# Editing a minibinder against a cyanobacterial DUF4168 protein

The starting design is a 93-residue helical minibinder that lies against a DUF4168 domain-containing protein from Cyanophyceae, mainly through its first and fourth helices. Every structure and outcome here is a model's prediction, and none comes from an experiment.

Target sequence: MAAPIDRPDADISSIAPPSNSALRPDTNNIPSEKVTQFVNVYLQVVALIERREGELQATETESESLRIQRDIETAAIALIETAGLTRQEYLQLLSLANVDPEFGEQVATLIQETAS

Starting binder: MIEKLRRIFERLVKIFIKIAKDQGGEELVEIFEEIQEIIRKAFETGASKEEIEKARKKIDEKLDKLPDSSDLLLFIIIVEQLLIFIYLKKRSR

A model of the two together, with the target as the first chain:
Amino acid sequence: MAAPIDRPDADISSIAPPSNSALRPDTNNIPSEKVTQFVNVYLQVVALIERREGELQATETESESLRIQRDIETAAIALIETAGLTRQEYLQLLSLANVDPEFGEQVATLIQETAS
Amino acid sequence: MIEKLRRIFERLVKIFIKIAKDQGGEELVEIFEEIQEIIRKAFETGASKEEIEKARKKIDEKLDKLPDSSDLLLFIIIVEQLLIFIYLKKRSR
């Protein structure tokens, strides 16, 4: 089975016309609505992971820890996709926020505004 | 809230280091240990904004070297999210 983004019908993006170009590090503007969506999802995913951190800490074996981390991962992906982002888009935006100074600043500003 | 994200990161990176060592994957061990050390340094009180930006880019490069495995997706998400929070913390000062 695929790595999370390697879906067998990888053209689900066929209903999202500029999907591949708009998320590359050196592309033009990312629409402000997309950035807002990303920041809201980011905060929700962080909250999910933090809520379930205690389950991981309670584990006593590596097998148990791996099972719990896979459960958390599945829940995080479901949250991302239910909110309207693909897992690919979310990962690309996370990476961009960390490597592109201007986008990183935009994201940081929105996180502070949204988290208040 | 950054504390819980850091704790889960530290737990996961230790698990993956142990698994990689048990499988004789010395190169993979080095990648995980480098990620662990870069994150540790980024949390130091004296880390400059410039050092944090360098760490973010360096981590992103190392994450690209990880095998394409569903077991690592949450780890990658956590690392990227953690770096954004570290930058936020430094920025708000």
């Amino acid at each position: 089975m695929a790595a999370p983004i390697d879906r067998p019908d990888a053209d689900i993006s066929s209903i999202a016309p500029p999907s591949n170009s708009a998320l590359r590090p050196d592309t033009n503007n990312i629409p402000s609505e997309k950035v807002t969506q990303f920041v809201n999802v980011y905060l929700q995913v962080v909250a999910l992971i933090e809520r379930r951190e205690g389950e991981l800490q309670a584990t006593e074996t590596e097998s148990e820890s791996l099972r719990i981390q896979r459960d958390i991962e599945t829940a995080a992906i479901a949250l991302i996709e239910t909110a309207g982002l693909t897992r690919q888009e979310y990962l690309q935006l996370l990476s961009l926020a960390n490597v592109d100074p201007e986008f990183g600043e935009q994201v940081a500003t929105l996180i502070q505004e949204t988290a208040s | 809230m950054i504390e819980k994200l850091r704790r889960i990161f530290e737990r996961l990176v230790k698990i993956f280091i142990k698994i990689a060592k048990d499988q004789g994957g010395e190169e993979l061990v080095e990648i995980f240990e480098e990620i662990q050390e870069i994150i540790r340094k980024a949390f130091e009180t004296g880390a400059s904004k410039e050092e944090i930006e360098k760490a973010r880019k360096k981590i992103d490069e190392k994450l690209d070297k990880l095998p394409d495995s569903s077991d690592l997706l949450l780890f990658i998400i956590i690392v990227e999210q953690l770096l954004i929070f570290i930058y936020l913390k430094k920025r708000s000062r």

The binder's first helix runs past target Ile49, Leu56 and Leu66. Its fourth crosses target Glu73, Leu94 and Tyr42 and ends near target Glu105 and Gln112, while its third reaches target Asn98. Each candidate edits the incumbent, the best binder so far, and is compared with it.

## K57I + Q81Y + R91F

Binder Lys57 grazes target Val99, and binder Gln81 packs against target Tyr42, Val46 and Leu94 while hydrogen-bonding to Tyr90. Binder Arg91 forms a salt bridge with target Glu105 and hydrogen bonds with Thr109 and Gln112.

The calculation disfavors this candidate. Binder Tyr81 adds target Val45 and Ile49, and binder Ile57 meets target Val99, but binder Phe91 finds no steady partner. Binder Ile8 and Ile78 both lose target Ile49, so the larger ring may be displacing its neighbors.

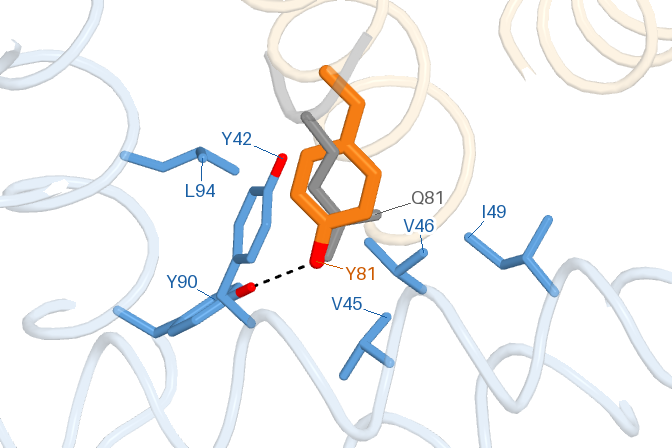
Q81Y among target Tyr42, Val45, Val46, Ile49, Tyr90 and Leu94, with the old side chain gray, the new one orange and target residues blue. Each close-up shows one of several predicted models, with close polar atoms joined by dashes; the text goes by what most predictions agree on, which may be fewer bonds.

## L12Y + E53D

Binder Leu12 rests on target Leu56 and Gln69, while binder Glu53 has no steady contact.

Predicted binding is about unchanged. Binder Tyr12 keeps both partners and hydrogen-bonds to the target backbone at Ser65 and Gln69, and binder Asp53 stays unengaged. Binder Arg11 loses its bond to target Ser65, perhaps offsetting the gain.

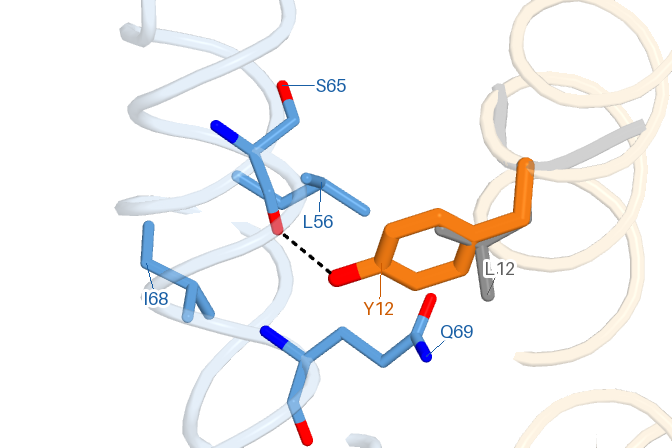
L12Y beside target Leu56, Ser65, Ile68 and Gln69.

## I8L + R56L + F85M

Binder Ile8 touches target Ile49 and Leu56, binder Arg56 hydrogen-bonds to target Ala97 and Asn98, and binder Phe85 covers target Tyr42 and Val46.

The calculation has no clear preference. Binder Leu8 adds target Glu53, binder Leu56 trades the hydrogen bonds for packing on target Ser95, and binder Met85 retains only target Tyr42. Neither the arginine nor the ring appears essential.

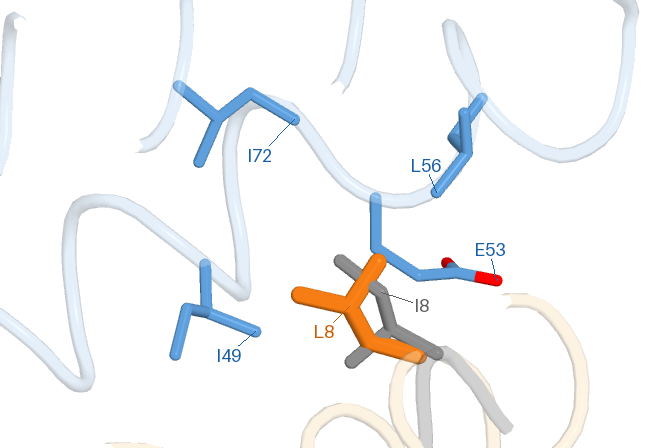
I8L with target Ile49, Glu53, Leu56 and Ile72.

## K18A + L74Q + R91I

Binder Lys18 pairs with target Glu62, binder Leu74 nestles among target Ile49, Gln69, Ile72 and Glu73, and binder Arg91 bridges to target Glu105.

This candidate is expected to be a weaker binder. Binder Ala18 and Ile91 hardly reach the target, and binder Gln74 loses target Ile49. Two salt bridges and some hydrophobic packing disappear together, so the cost cannot be assigned to one edit.

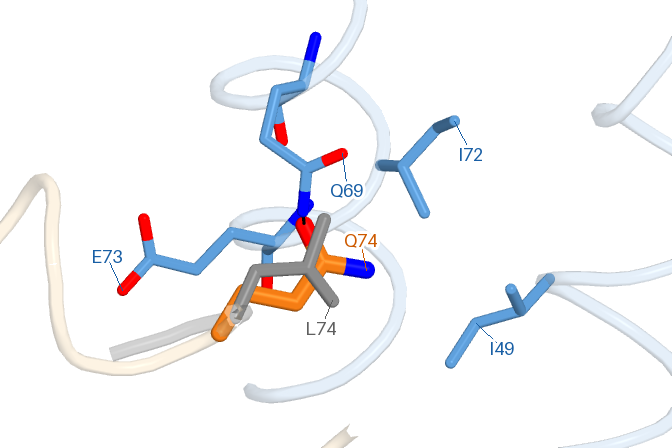
L74Q amid target Ile49, Gln69, Ile72 and Glu73.

## R11K + Q81E

Binder Arg11 hydrogen-bonds to target Gln57, Thr59 and Ser65. Binder Gln81 sits between target Tyr42 and Leu94, bonded to Tyr90.

Expected binding stays roughly level. Binder Lys11 still bonds to target Thr59, and binder Glu81 reproduces the glutamine's contacts. Keeping a similar shape and a hydrogen-bond acceptor probably explains the tolerance at binder position 81.

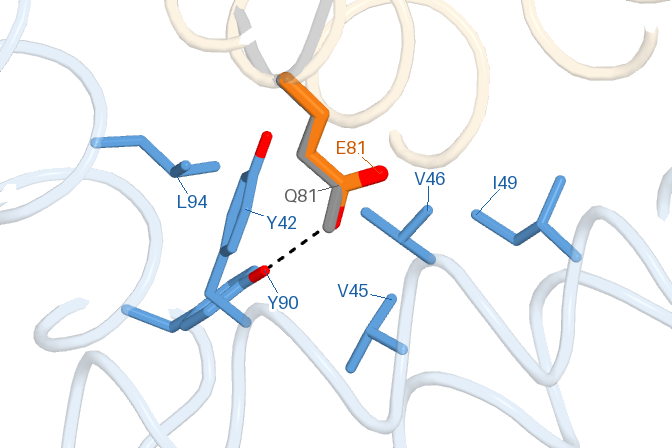
Q81E with target Tyr42, Val45, Val46, Ile49, Tyr90 and Leu94.

## K49P + L73S + S92T

Binder Lys49 forms a salt bridge with target Glu105, binder Leu73 packs against target Glu73, Ile77 and Leu91, and binder Ser92 brushes target Gln112.

The candidate is neither favored nor disfavored. Binder Pro49 and Thr92 make no steady contacts. Binder Ser73 gives up the hydrophobic partners but hydrogen-bonds to target Arg87, which may compensate.

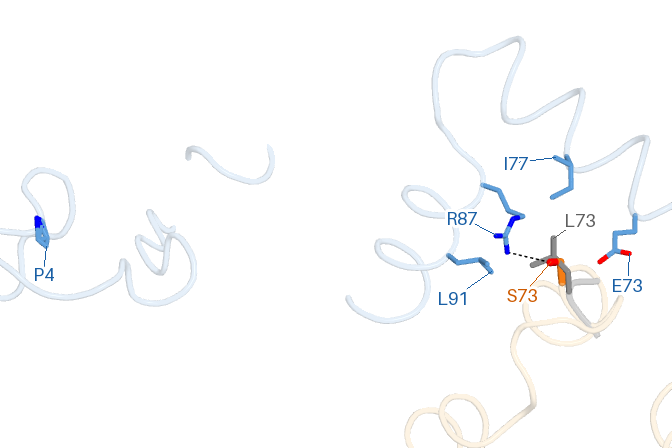
L73S near target Glu73, Ile77, Arg87 and Leu91.

## F85A + L88V

Binder Phe85 lies over target Tyr42 and Val46, and binder Leu88 meets target Ala108, Ile111 and Gln112.

The calculation favors this pair, and it becomes the incumbent. Binder Val88 keeps the same partners, while binder Ala85 has only a backbone hydrogen bond to target Tyr42. Binder Gln81 gains packing on target Val45 and a bond to the Tyr42 backbone. Smaller side chains may let the helix settle closer, though the two edits are not tested separately.

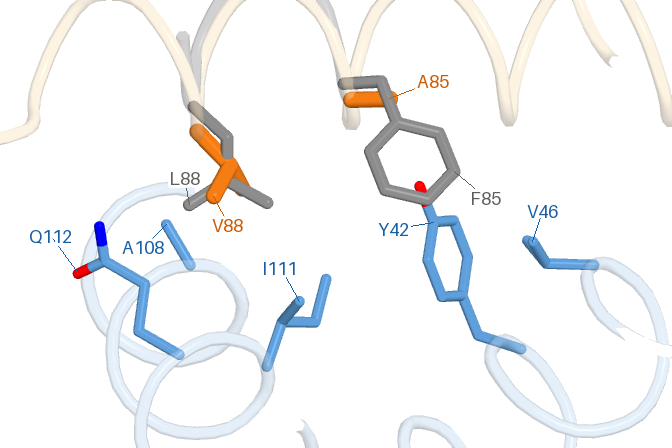
F85A and L88V with target Tyr42, Val46, Ala108, Ile111 and Gln112.

## L73F + L74N

Binder Leu73 contacts target Glu73, Ile77 and Leu91. Binder Leu74 now touches target Gln69, Ile72 and Glu73.

Little changes in predicted binding. Binder Phe73 extends to target Arg87, whereas binder Asn74 holds only target Glu73. Extra packing at one position may balance the loss at the next.

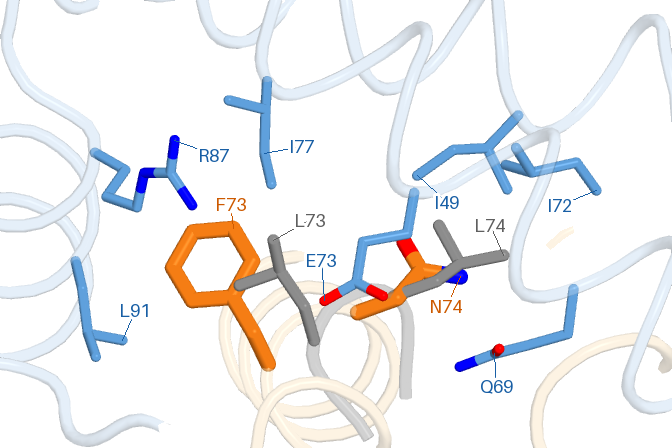
L73F and L74N against target Gln69, Ile72, Glu73, Ile77, Arg87 and Leu91.

## I15N + K57E + R91N

Binder Ile15 skims target Ser65 and Leu66, and binder Lys57 skims target Val99. Binder Arg91 engages target Glu105, Ala108, Thr109 and Gln112.

A weaker binder is expected. Binder Asn15 gains a hydrogen bond to target Ser65, but binder Glu57 has no steady partner and binder Asn91 makes only glancing contact. Losing the arginine's network may contribute, as may binder Leu12 slipping off target Leu56.

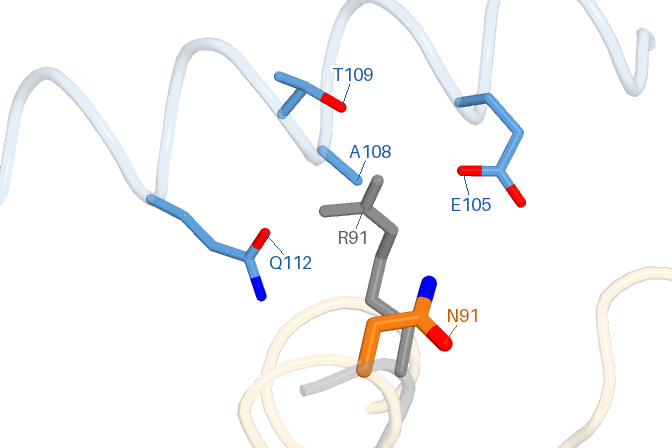
R91N facing target Glu105, Ala108, Thr109 and Gln112.

## R7V + L74M + A85K

Binder Arg7 pairs with target Glu53, binder Leu74 packs against target Gln69, Ile72 and Glu73, and binder Ala85 bonds through its backbone to target Tyr42.

The calculation rates this about even with the incumbent. Binder Val7 loses the salt bridge, while binder Lys85 forms one with target Glu50. Binder Met74 reaches target Ile49 and Ala76 but leaves Ile72. These exchanges plausibly cancel.

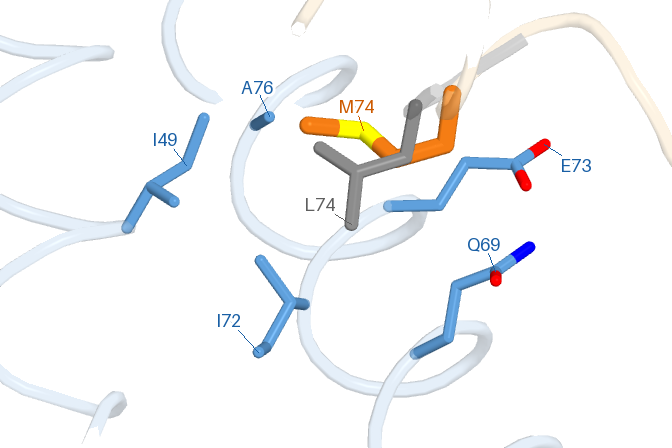
L74M among target Ile49, Gln69, Ile72, Glu73 and Ala76.

## I78V + E80K + R91Q

Binder Ile78 touches target Ile49, binder Glu80 packs on target Leu94 and hydrogen-bonds to Asn98, and binder Arg91 pairs with target Glu105.

No clear gain or loss is predicted. Binder Val78 keeps its partner, binder Lys80 keeps target Leu94 and bonds to Ser95, and binder Gln91 hydrogen-bonds to target Glu105. With even a charge reversal tolerated, packing may matter more than charge at binder position 80.

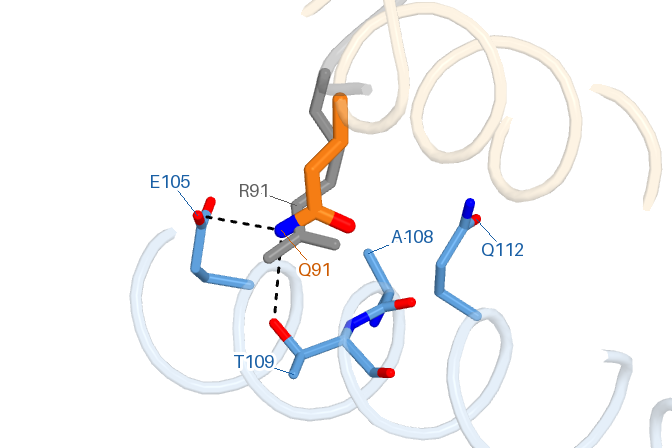
R91Q beside target Glu105, Ala108, Thr109 and Gln112.

## I76F + I84K

Binder Ile76 lightly touches target Leu91, while binder Ile84 packs against target Tyr42, Ala97 and Asn98.

This pair is disfavored by the calculation. Binder Phe76 makes no steady contact, yet binder Lys84 adds target Ile111 and backbone partners at Ala97 and Gly104. Burying a charge without an acidic partner could cost more than those bonds return. Binder Ile77 also loses target Leu94.

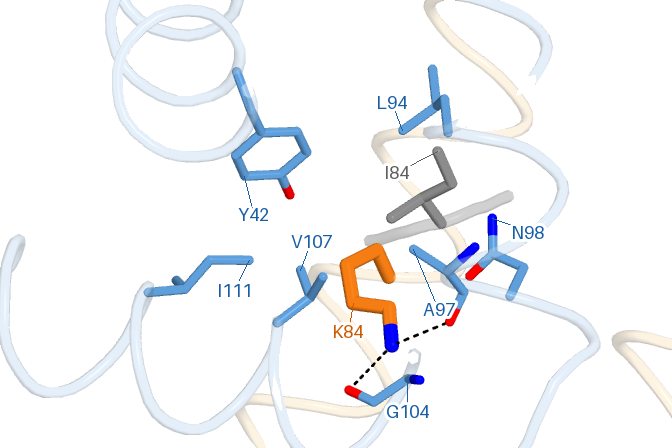
I84K with target Tyr42, Ala97, Asn98, Gly104, Val107 and Ile111.

## L74K + Y87I

Binder Leu74 sits against target Gln69, Ile72 and Glu73. Binder Tyr87 lies on target Glu105 and Ala108, hydrogen-bonding to the glutamate.

The candidate is expected to be a much weaker binder. Binder Lys74 forms a salt bridge with target Glu73, but it approaches the positive Arg70 and leaves Gln69 and Ile72. Binder Ile87 has no steady contact. Repulsion and lost packing at both sites probably combine.

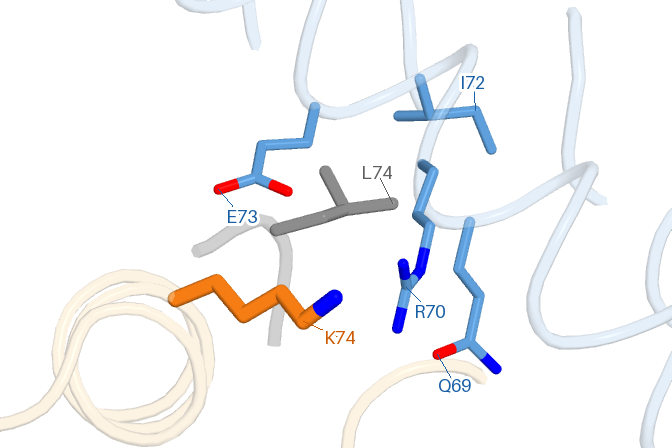
L74K near target Gln69, Arg70, Ile72 and Glu73.

## E80Y + Y87F + V88L

Binder Glu80 contacts target Leu94 and Asn98, binder Tyr87 meets target Glu105 and Ala108, and binder Val88 touches target Ala108, Ile111 and Gln112.

A stronger binder is expected, and all three edits enter the incumbent. Binder Tyr80 spreads across target Leu94, Ser95 and Asn98. Binder Phe87 preserves the packing without the hydroxyl's bond, and the restored binder Leu88 has the same partners as valine. Broader aromatic packing is a plausible cause, but no edit is isolated.

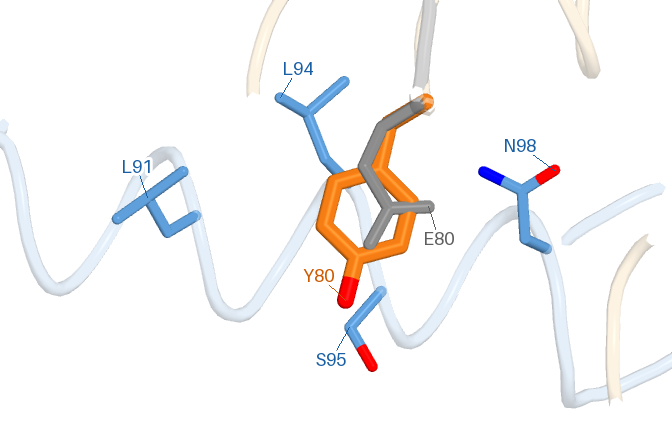
E80Y over target Leu91, Leu94, Ser95 and Asn98.

## I15F + R91I

Binder Ile15 grazes target Ser65 and Leu66, and binder Arg91 maintains its polar network with target Glu105, Thr109 and Gln112.

The calculation leaves the two designs roughly tied. Binder Phe15 packs against target Glu62, Ser65 and Gln69, while binder Ile91 loses the network. Either the new packing compensates or the arginine contributes less than its contacts suggest.

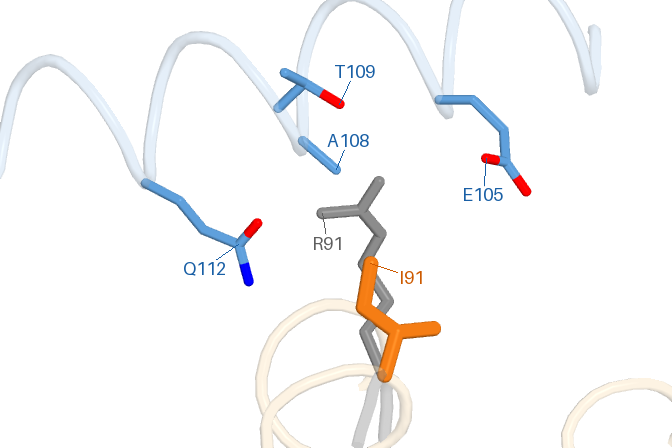
R91I opposite target Glu105, Ala108, Thr109 and Gln112.

## K4R + D60L + Q81R

Binder Lys4 lies against target Glu50 and Glu53, and binder Asp60 hydrogen-bonds to target Ser95 and touches Val99. Binder Gln81 sits among target Tyr42, Val45, Tyr90 and Leu94.

The calculation strongly disfavors this candidate. It cannot place the binder reliably, so no new contacts can be read. A long, positive arginine in the largely hydrophobic site around binder position 81 is a reasonable suspect, though the other edits may contribute.

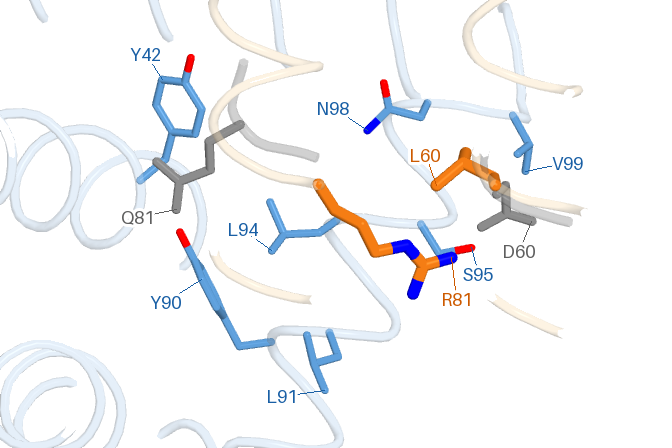
Q81R and D60L, laid onto the incumbent's pose, with target Tyr42, Tyr90, Leu94, Ser95, Asn98 and Val99.

## The resulting design

The best design overall carries E80Y + F85A + Y87F, with binder position 88 back at leucine. It is favored over the start, and its interface is predicted with confidence.

Final binder: MIEKLRRIFERLVKIFIKIAKDQGGEELVEIFEEIQEIIRKAFETGASKEEIEKARKKIDEKLDKLPDSSDLLLFIIIVYQLLIAIFLKKRSR

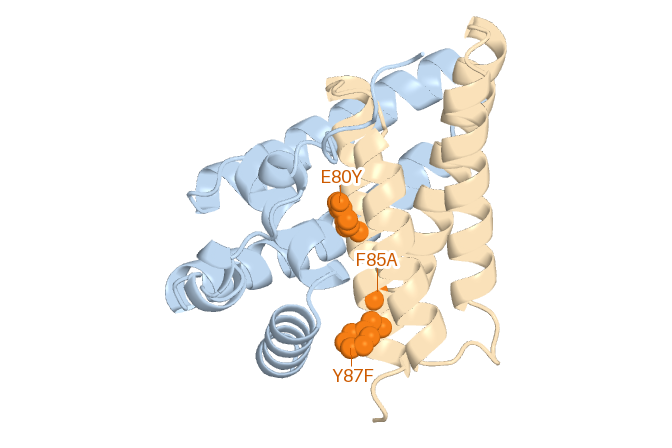
The final complex, with the target pale blue, the binder pale orange and side chains that differ from the start as orange spheres.

## What this target wants

The predictions favor a largely hydrophobic fourth helix, and both gains come from combined edits there. On the binder, they favor aromatics at 80 and 87, facing target Leu94 and Ala108 respectively, and alanine at 85 beside target Tyr42. Binder positions 74, 77, 84 and 88 supply aliphatic packing, although 74 also tolerates asparagine alongside binder Phe73. Binder position 81 suits glutamine or glutamate, either of which can bond to target Tyr90.

The first helix covers target Ile49 and Leu56 with binder Leu5, Ile8 and Leu12, and it accepts several substitutions. Binder Arg11 and Arg91 add polar contacts, but each can be replaced in some combinations.

The predictions argue against lysine at binder positions 74 or 84, tyrosine or arginine at 81, and isoleucine in place of the ring at 87. Each warning comes from a candidate with several edits, so it remains an inference. Added contacts alone are a poor guide, since several candidates gain them without any rise in predicted binding.